An isoleucine on a loop, right next to an aspartate, gives this site its character: a greasy side chain with a charge beside it. The target is glycerol-3-phosphate cytidylyltransferase from Sulfitobacter, and the binder is a nanobody. All structures and outcomes here are computed predictions, not experimental measurements.

Target: MIVTSIPHRVLLTYGVFDDLGPDSTARLRRLSGLGRELIVGCATDALCRRMGRPVTTPYAVRRMRLERTRYVSRVIGQDCWDQLRTDIVNYNVSALALGTVPAGVDLGSLADIVQLLPLPGRVAPYVDTDARLAS

Starting nanobody: EVQLVESGGGLVQAGGSLRLFCAASGFTVSSYTMAWLRQAPGKRREWVALISKSGRLFYADSVKDRFTISRDNAKNTVSLQMNSLKPEDTAIYFCARLSPYREPLWGQGTQVTVSS

This is the structural model for those sequences.
């Protein structure tokens, strides 16, 4: 099935967003242009610790910065990877753009419930970290 | 005209079993991905189980090995067999029709209460 206009009602992306710099902002801007609403799941401090992902900015601040970004329609907390299907259904998500997903997370059959999009602005595969992005 | 109706909820003792049914009208269940979600008091609704169009089965970690989703194409129903029930499984259970191209269709839900 082919969608040939603005194809998406709600886009979802997850991330840590420890530093909301120009590359991250440009990525959010591009995602916001692919649909009517962009929802960002911001990893909680507890999830970051479980993933072994060090952060310098507390979740409350990271979330607040995202909420103030004009491209982001809604910010939700990401407490675990198991919530992904819950979020897709509860927020009526039509498209999903994710970076690297931890080992052991079952992403099977997601294409049956949501359209999968690559992260914009990447030339090669990239993990959703605060490292420099090519955009 | 298009609707989902859940049934089979009730009160059951911990360790017991219960089978939920979801009857669809106005569309064919095998043409869509179908799911069960639940909402416990004071909590947000959470995904429980999913059966894809091709028949692949997926479960939330909390119910894996205890719950089984299945589809009966002749009766146009989806069911959820729930074994080894715990008080934490107490919730309103909803059936949903999912698609990447349209909004979810929801039933009104059926209450499951697991007593200790």
């Amino acid at each position: 099935m082919i969608v040939t206009s603005i194809p998406h009602r709600v886009l979802l992306t997850y991330g840590v967003f420890d530093d909301l710099g120009p590359d991250s902002t440009a990525r959010l801007r591009r995602l916001s242009g692919l649909g009517r609403e962009l929802i960002v799941g911001c990893a909680t401090d507890a999830l970051c610790r479980r993933m072994g992902r060090p952060v310098t900015t507390p979740y409350a601040v990271r979330r607040m910065r995202l909420e103030r970004t004009r491209y982001v329609s809604r910010v939700i907390g990401q407490d675990c990877w198991d919530q992904l299907r819950t979020d897709i259904v509860n927020y009526n998500v039509s498209a999903l753009a994710l970076g690297t997903v931890p080992a052991g997370v079952d992403l099977g059959s997601l294409a049956d419930i949501v359209q999968l999009l690559p992260l914009p602005g990447r030339v090669a595969p990239y993990v959703d970290t605060d490292a420099r992005l090519a955009s | 005209e298009v609707q989902l109706v859940e049934s089979g909820g009730g009160l059951v003792q911990a360790g017991g079993s219960l089978r939920l049914f979801c009857a669809a009208s106005g569309f064919t269940v095998s043409s869509y991905t179908m799911a069960w979600l639940r909402q416990a008091p004071g909590k947000r609704r959470e995904w429980v189980a999913l059966i894809s169009k091709s028949g692949r089965l997926f479960y939330a970690d909390s119910v894996k090995d205890r719950f089984t989703i299945s589809r009966d194409n002749a009766k146009n129903t989806v069911s959820l067999q729930m074994n080894s029930l715990k008080p934490e499984d107490t919730a309103i259970y909803f059936c949903a029709r999912l698609s990447p191209y349209r909004e979810p269709l929801w039933g009104q839900g059926t209450q499951v209460t697991v007593s200790s």

Numbering is sequential along each chain, not by an antibody scheme. The nanobody's CDR loops gather around the target's I113, while its framework lies along a target helix carrying R85, T86, V89 and N90. Substitutions are always in the binder, and each trial is compared with the baseline, the best design so far.

## Trial 1: positions 33 and 103

CDR1's T33 rests on target I113, and CDR3's E103 touches target R9 and hydrogen-bonds to N92. What does T33Y+E103Q do?

Predicted affinity is far lower, and no reliable binding pose emerges. Added bulk or lost charge could be responsible.

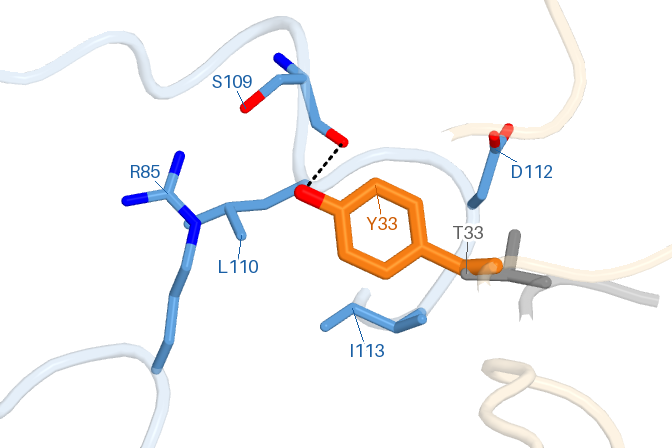
T33Y near target D112 and I113, with the old side chain gray, the new one orange and target residues blue. These views use one predicted model apiece and draw its polar contacts as dashes; the text goes by what most predictions agree on, which may be fewer bonds.

## Trial 2: positions 56, 57 and 102

In CDR2, R56 grazes target G108 and S109, and L57 has no consistent contact. CDR3's R102 brushes target R9 and N92. Does R56K+L57T+R102D matter?

Predicted binding is essentially unchanged. Only D102 still grazes the target, at R9, suggesting that these positions are peripheral.

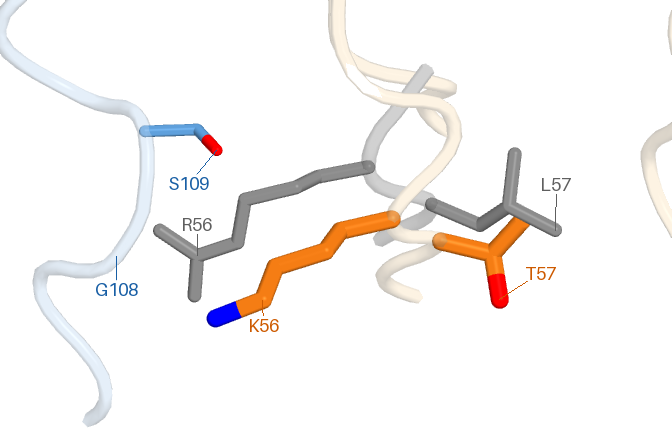
R56K and L57T near target G108 and S109.

## Trial 3: positions 56 and 101

CDR3's Y101 lies against target Q115, while R56 skims G108 and S109. How does R56K+Y101R fare?

Predicted affinity holds about level. K56 grazes target S109 and R101 finds no lasting partner, so the tyrosine's contact seems dispensable.

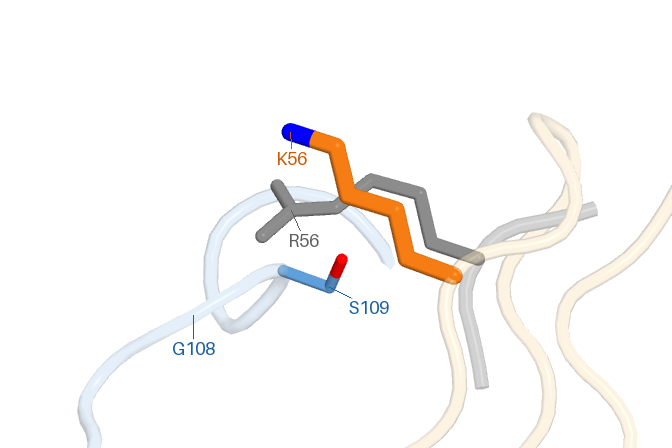
R56K beside target G108 and S109.

## Trial 4: position 99

S99 in CDR3 lightly touches target D112 and I113. What happens with S99D?

It is predicted to weaken binding. The light contacts persist, but binder R45 loses a hydrogen bond to target N90, and binder E103 stops packing on N92. Repulsion from target D112 is a plausible cause.

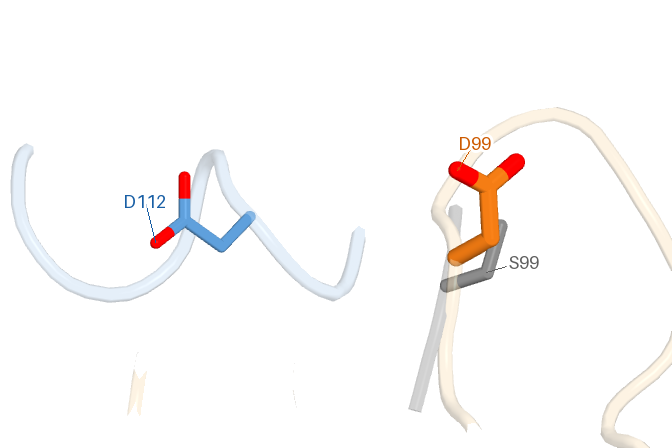
S99D beside target D112.

## Trial 5: positions 52, 100 and 102

CDR3's P100 sits against target D112, I113 and V114, with a backbone hydrogen bond to Q115. CDR2's S52 grazes target S109 and D112, and R102 is marginal. What about S52N+P100N+R102E?

The combination is computed to be highly unfavorable, leaving the pose uncertain. Asparagine may replace proline's nonpolar surface poorly, though no substitution is isolated.

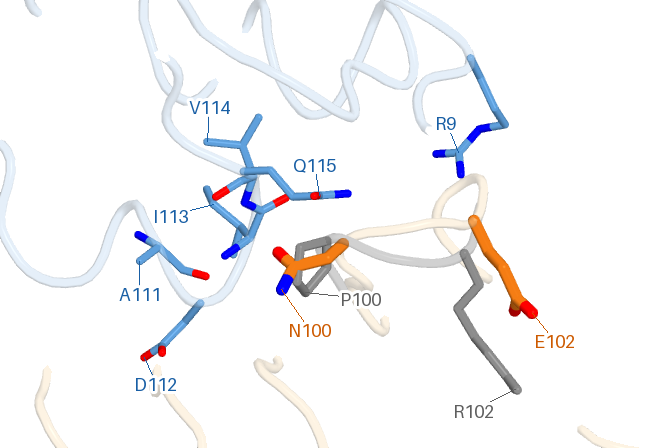
P100N and R102E overlaid on the baseline pose, near target R9 and A111 through Q115.

## Trial 6: positions 58, 98 and 99

CDR2's F58 covers target D106, G108 and S109. CDR3's L98 contacts target V89 and I113, and S99 skims D112 and I113. Where does F58V+L98F+S99Y lead?

Predicted affinity drops sharply. F98 keeps the leucine's partners, but V58 and Y99 scarcely reach the target. Despite new contacts elsewhere, binder P100 comes off I113. Shrinking one side chain while enlarging others may disturb the fit.

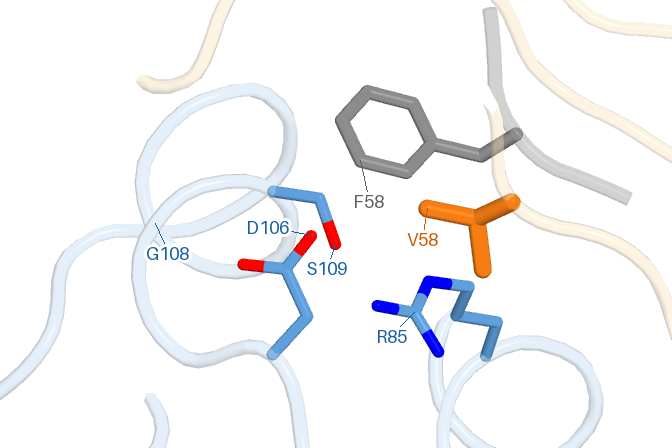
F58V near target R85, D106, G108 and S109.

## Trial 7: position 101

Y101 leans on target Q115. What does Y101Q do by itself?

Predicted binding hardly moves. The glutamine makes no sustained contact, again suggesting that the ring contributes little.

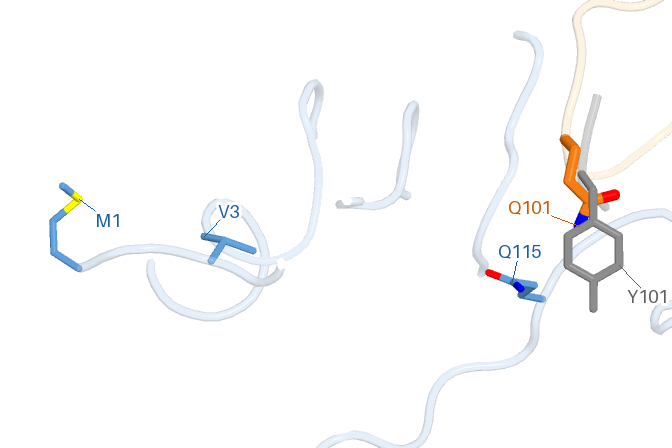
Y101Q near target M1, V3 and Q115.

## Trial 8: position 99

S99 lies at the edge of target D112 and I113. How does a positive charge, S99R, fare?

The change is computed to be roughly neutral. R99 grazes I113 without forming a salt bridge to D112, and binder Y101 gains a hydrogen bond to target Q115. Length alone is apparently no obstacle here.

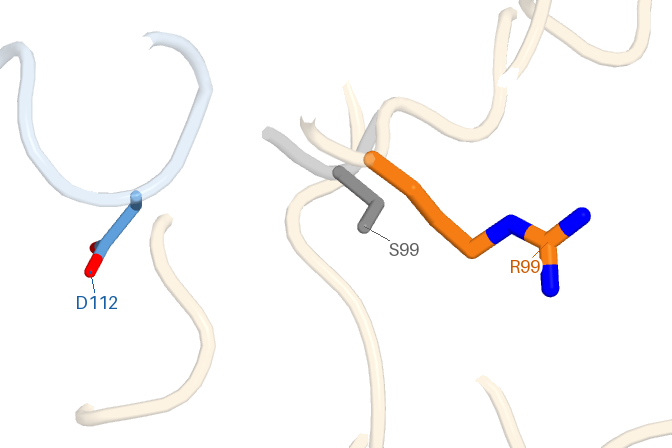
S99R beside target D112.

## Trial 9: positions 52 and 104

S52 brushes target S109 and D112, and CDR3's P104 brushes V89 and N92. What comes of S52T+P104Q?

The pair is predicted to strengthen binding and joins the baseline. T52 presses against S109 and D112, while Q104 packs against V89 and hydrogen-bonds to its backbone. Binder E103 stops packing on N92. Both substitutions firm up glancing contacts, so either could explain the gain.

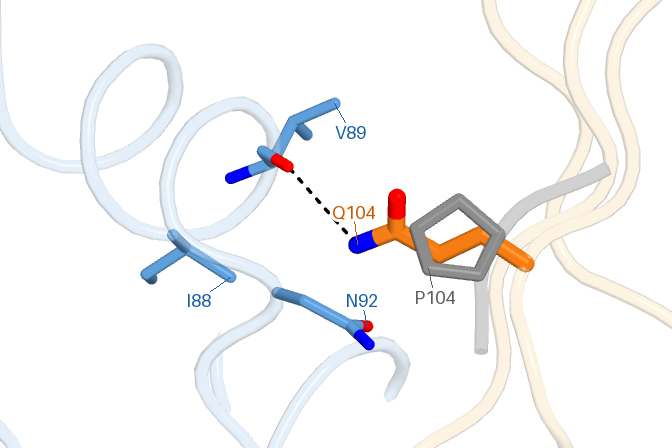
P104Q near target I88, V89 and N92.

## Trial 10: positions 99 and 104

Q104 now holds target V89, while S99 skims D112 and I113. What is the effect of S99K+Q104G?

Predicted affinity is much lower. G104 only grazes target N92, and K99 grazes N92 and I113. Since arginine is tolerated at 99, losing the glutamine's hold is the likelier cause.

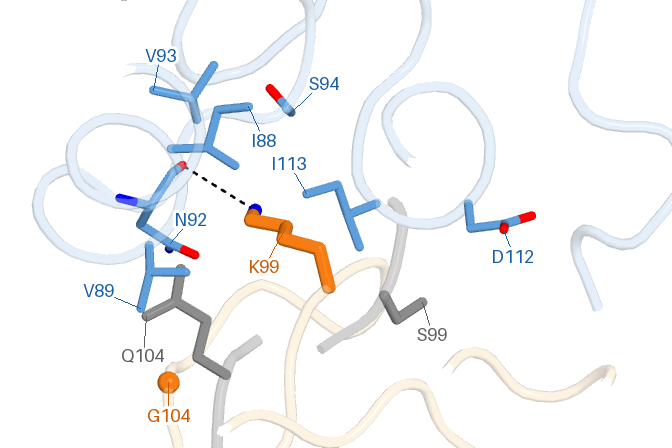
Q104G and S99K near target V89, N92, D112 and I113.

## Trial 11: positions 33, 52 and 58

T33 meets target I113, T52 meets S109 and D112, and F58 spans D106, G108 and S109. How does T33S+T52S+F58K compare?

It is predicted to weaken binding. The serines make less contact, and binder Q104 loses its hydrogen bond to target V89. K58 forms a salt bridge with target D106 but sits near the positive R85, which may offset that attraction.

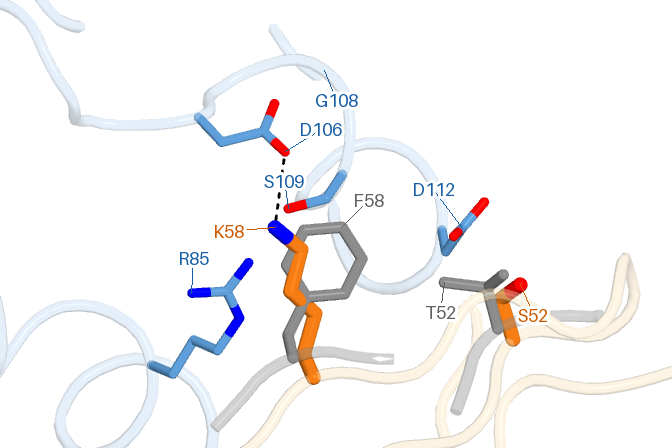
F58K and T52S near target R85, D106, S109 and D112.

## Trial 12: position 98

L98 bridges target V89 and I113. What if L98G removes its side chain?

Predicted binding is far weaker, with no dependable pose. The leucine probably fills the space between these hydrophobic residues, and glycine may also loosen CDR3.

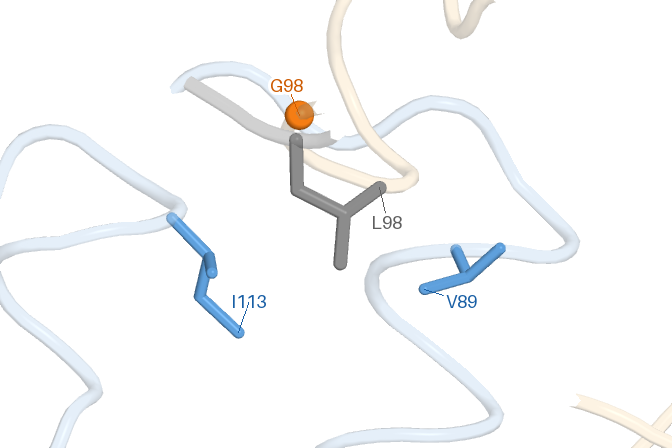
L98G overlaid on the baseline pose, near target V89 and I113.

## Trial 13: position 33

T33 touches the hydrophobic target I113. What does the greasier T33I do?

It is computed to be strongly unfavorable. I33 still touches I113, but the pose shifts: binder L98 leaves I113 and binder F58 leaves target D106. The position seems to need threonine's particular size and polarity.

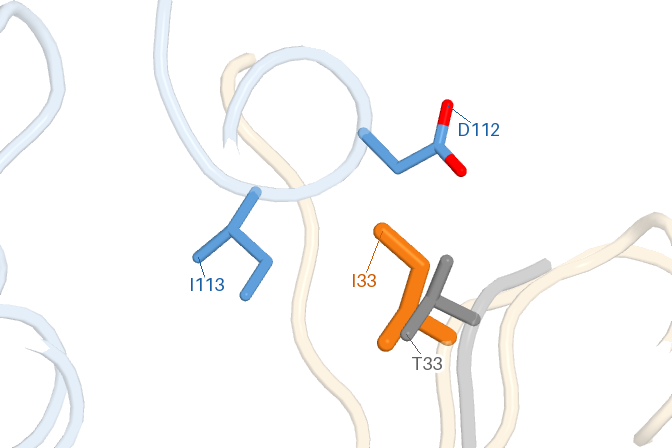
T33I beside target D112 and I113.

## Trial 14: positions 33 and 58

With T33 on target I113 and F58 across D106, G108 and S109, what follows from T33E+F58Y?

Predicted affinity falls steeply, and no trustworthy pose remains. Glutamate may be repelled by target D112, though the tyrosine's added hydroxyl could also contribute.

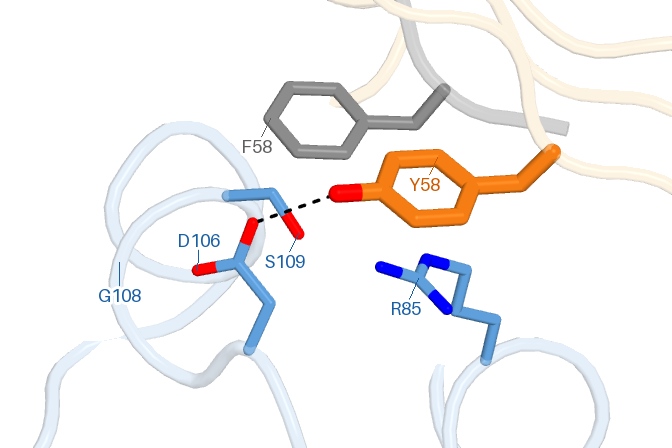
F58Y near target R85, D106, G108 and S109.

## Trial 15: position 50

CDR2's L50 rests against target S109 in the current baseline. How does L50F fare?

Predicted affinity is higher, and F50 enters the baseline. Its ring contacts target R85 and I113, plausibly filling the space between helix and loop. Binder T33 and W47 gain hydrogen bonds to target D112 and D82 respectively, although binder T52 and F58 give up some packing.

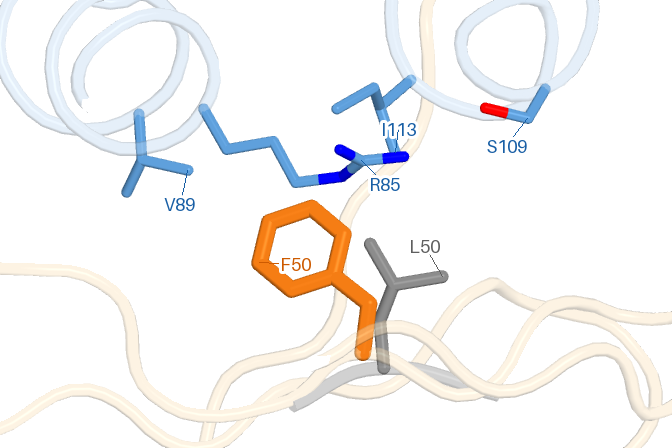
L50F among target R85, V89, S109 and I113.

## Trial 16: positions 50, 99 and 101

F50 lies against target R85 and I113, S99 grazes D112 and I113, and Y101 rests on Q115. What does F50D+S99R+Y101H bring?

It is predicted to weaken binding greatly. D50 forms a salt bridge with R85, H101 hydrogen-bonds to Q115, and R99 remains marginal. But position 50 no longer covers I113, and binder W47 loses target D82. The polar gains probably cannot replace the ring's packing.

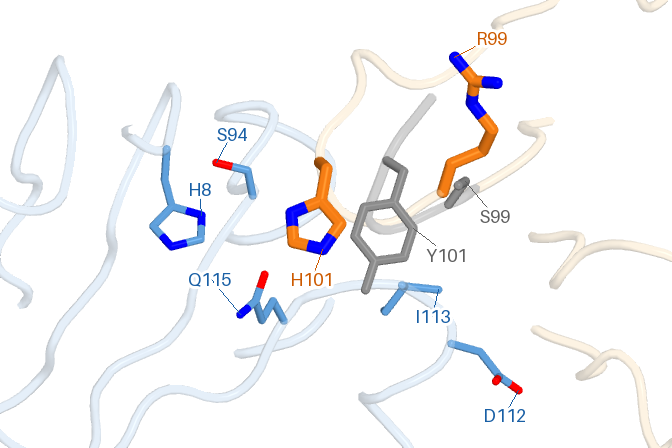
Y101H and S99R near target D112, I113 and Q115.

## Trial 17: positions 99, 100 and 102

P100 contacts target D112, I113 and V114, S99 skims the same loop, and R102 has no regular partner. What about S99R+P100Y+R102I?

The set is computed to be favorable and becomes the baseline. Y100 lies along target I113, V114 and Q115 and hydrogen-bonds to Q115. It also bonds backbone to backbone with D112, plausibly using the amide hydrogen that proline lacks. Binder K53 loses a salt bridge to D112. With R99 marginal and I102 out of contact, tyrosine is the likeliest contributor, though it is not tested alone.

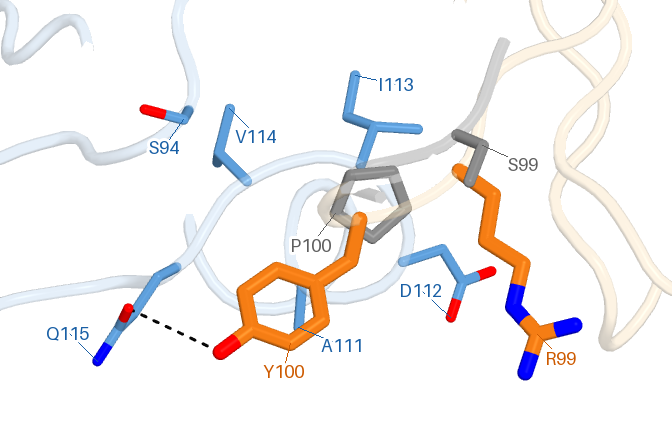
P100Y and S99R along target A111 through Q115.

## What the target wants

The best design carries L50F+S52T+S99R+P100Y+R102I+P104Q. Its modelled interface is confident, and its predicted affinity is far higher than at the start.

Final nanobody: EVQLVESGGGLVQAGGSLRLFCAASGFTVSSYTMAWLRQAPGKRREWVAFITKSGRLFYADSVKDRFTISRDNAKNTVSLQMNSLKPEDTAIYFCARLRYYIEQLWGQGTQVTVSS

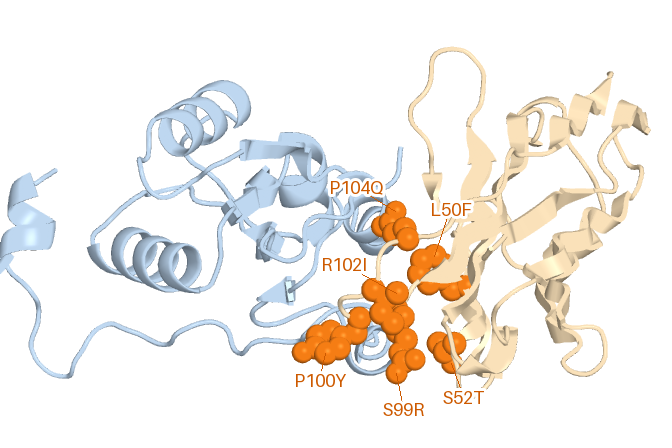
The final complex, target pale blue and binder pale orange, with side chains that differ from the start as orange spheres.

The predictions favor closely fitted cover for target I113 and V89: threonine at binder position 33, phenylalanine at 50 and leucine at 98. Tyrosine at 100, glutamine at 104 and threonine at 52 are favored too, though each arrives in combination. Phenylalanine at 58 is worth keeping, since every variant replacing it has lower predicted affinity.

Binder framework residues L37, R44, R45, W47 and W106 hold the target helix, but are never varied. Binder positions 56, 57, 101 and 102 look tolerant, and 99 accepts serine or arginine.

The predictions argue against replacing binder T33, putting acidic side chains near target D112, stripping binder positions 98 or 104 to glycine, and trading an aromatic ring's packing for a salt bridge.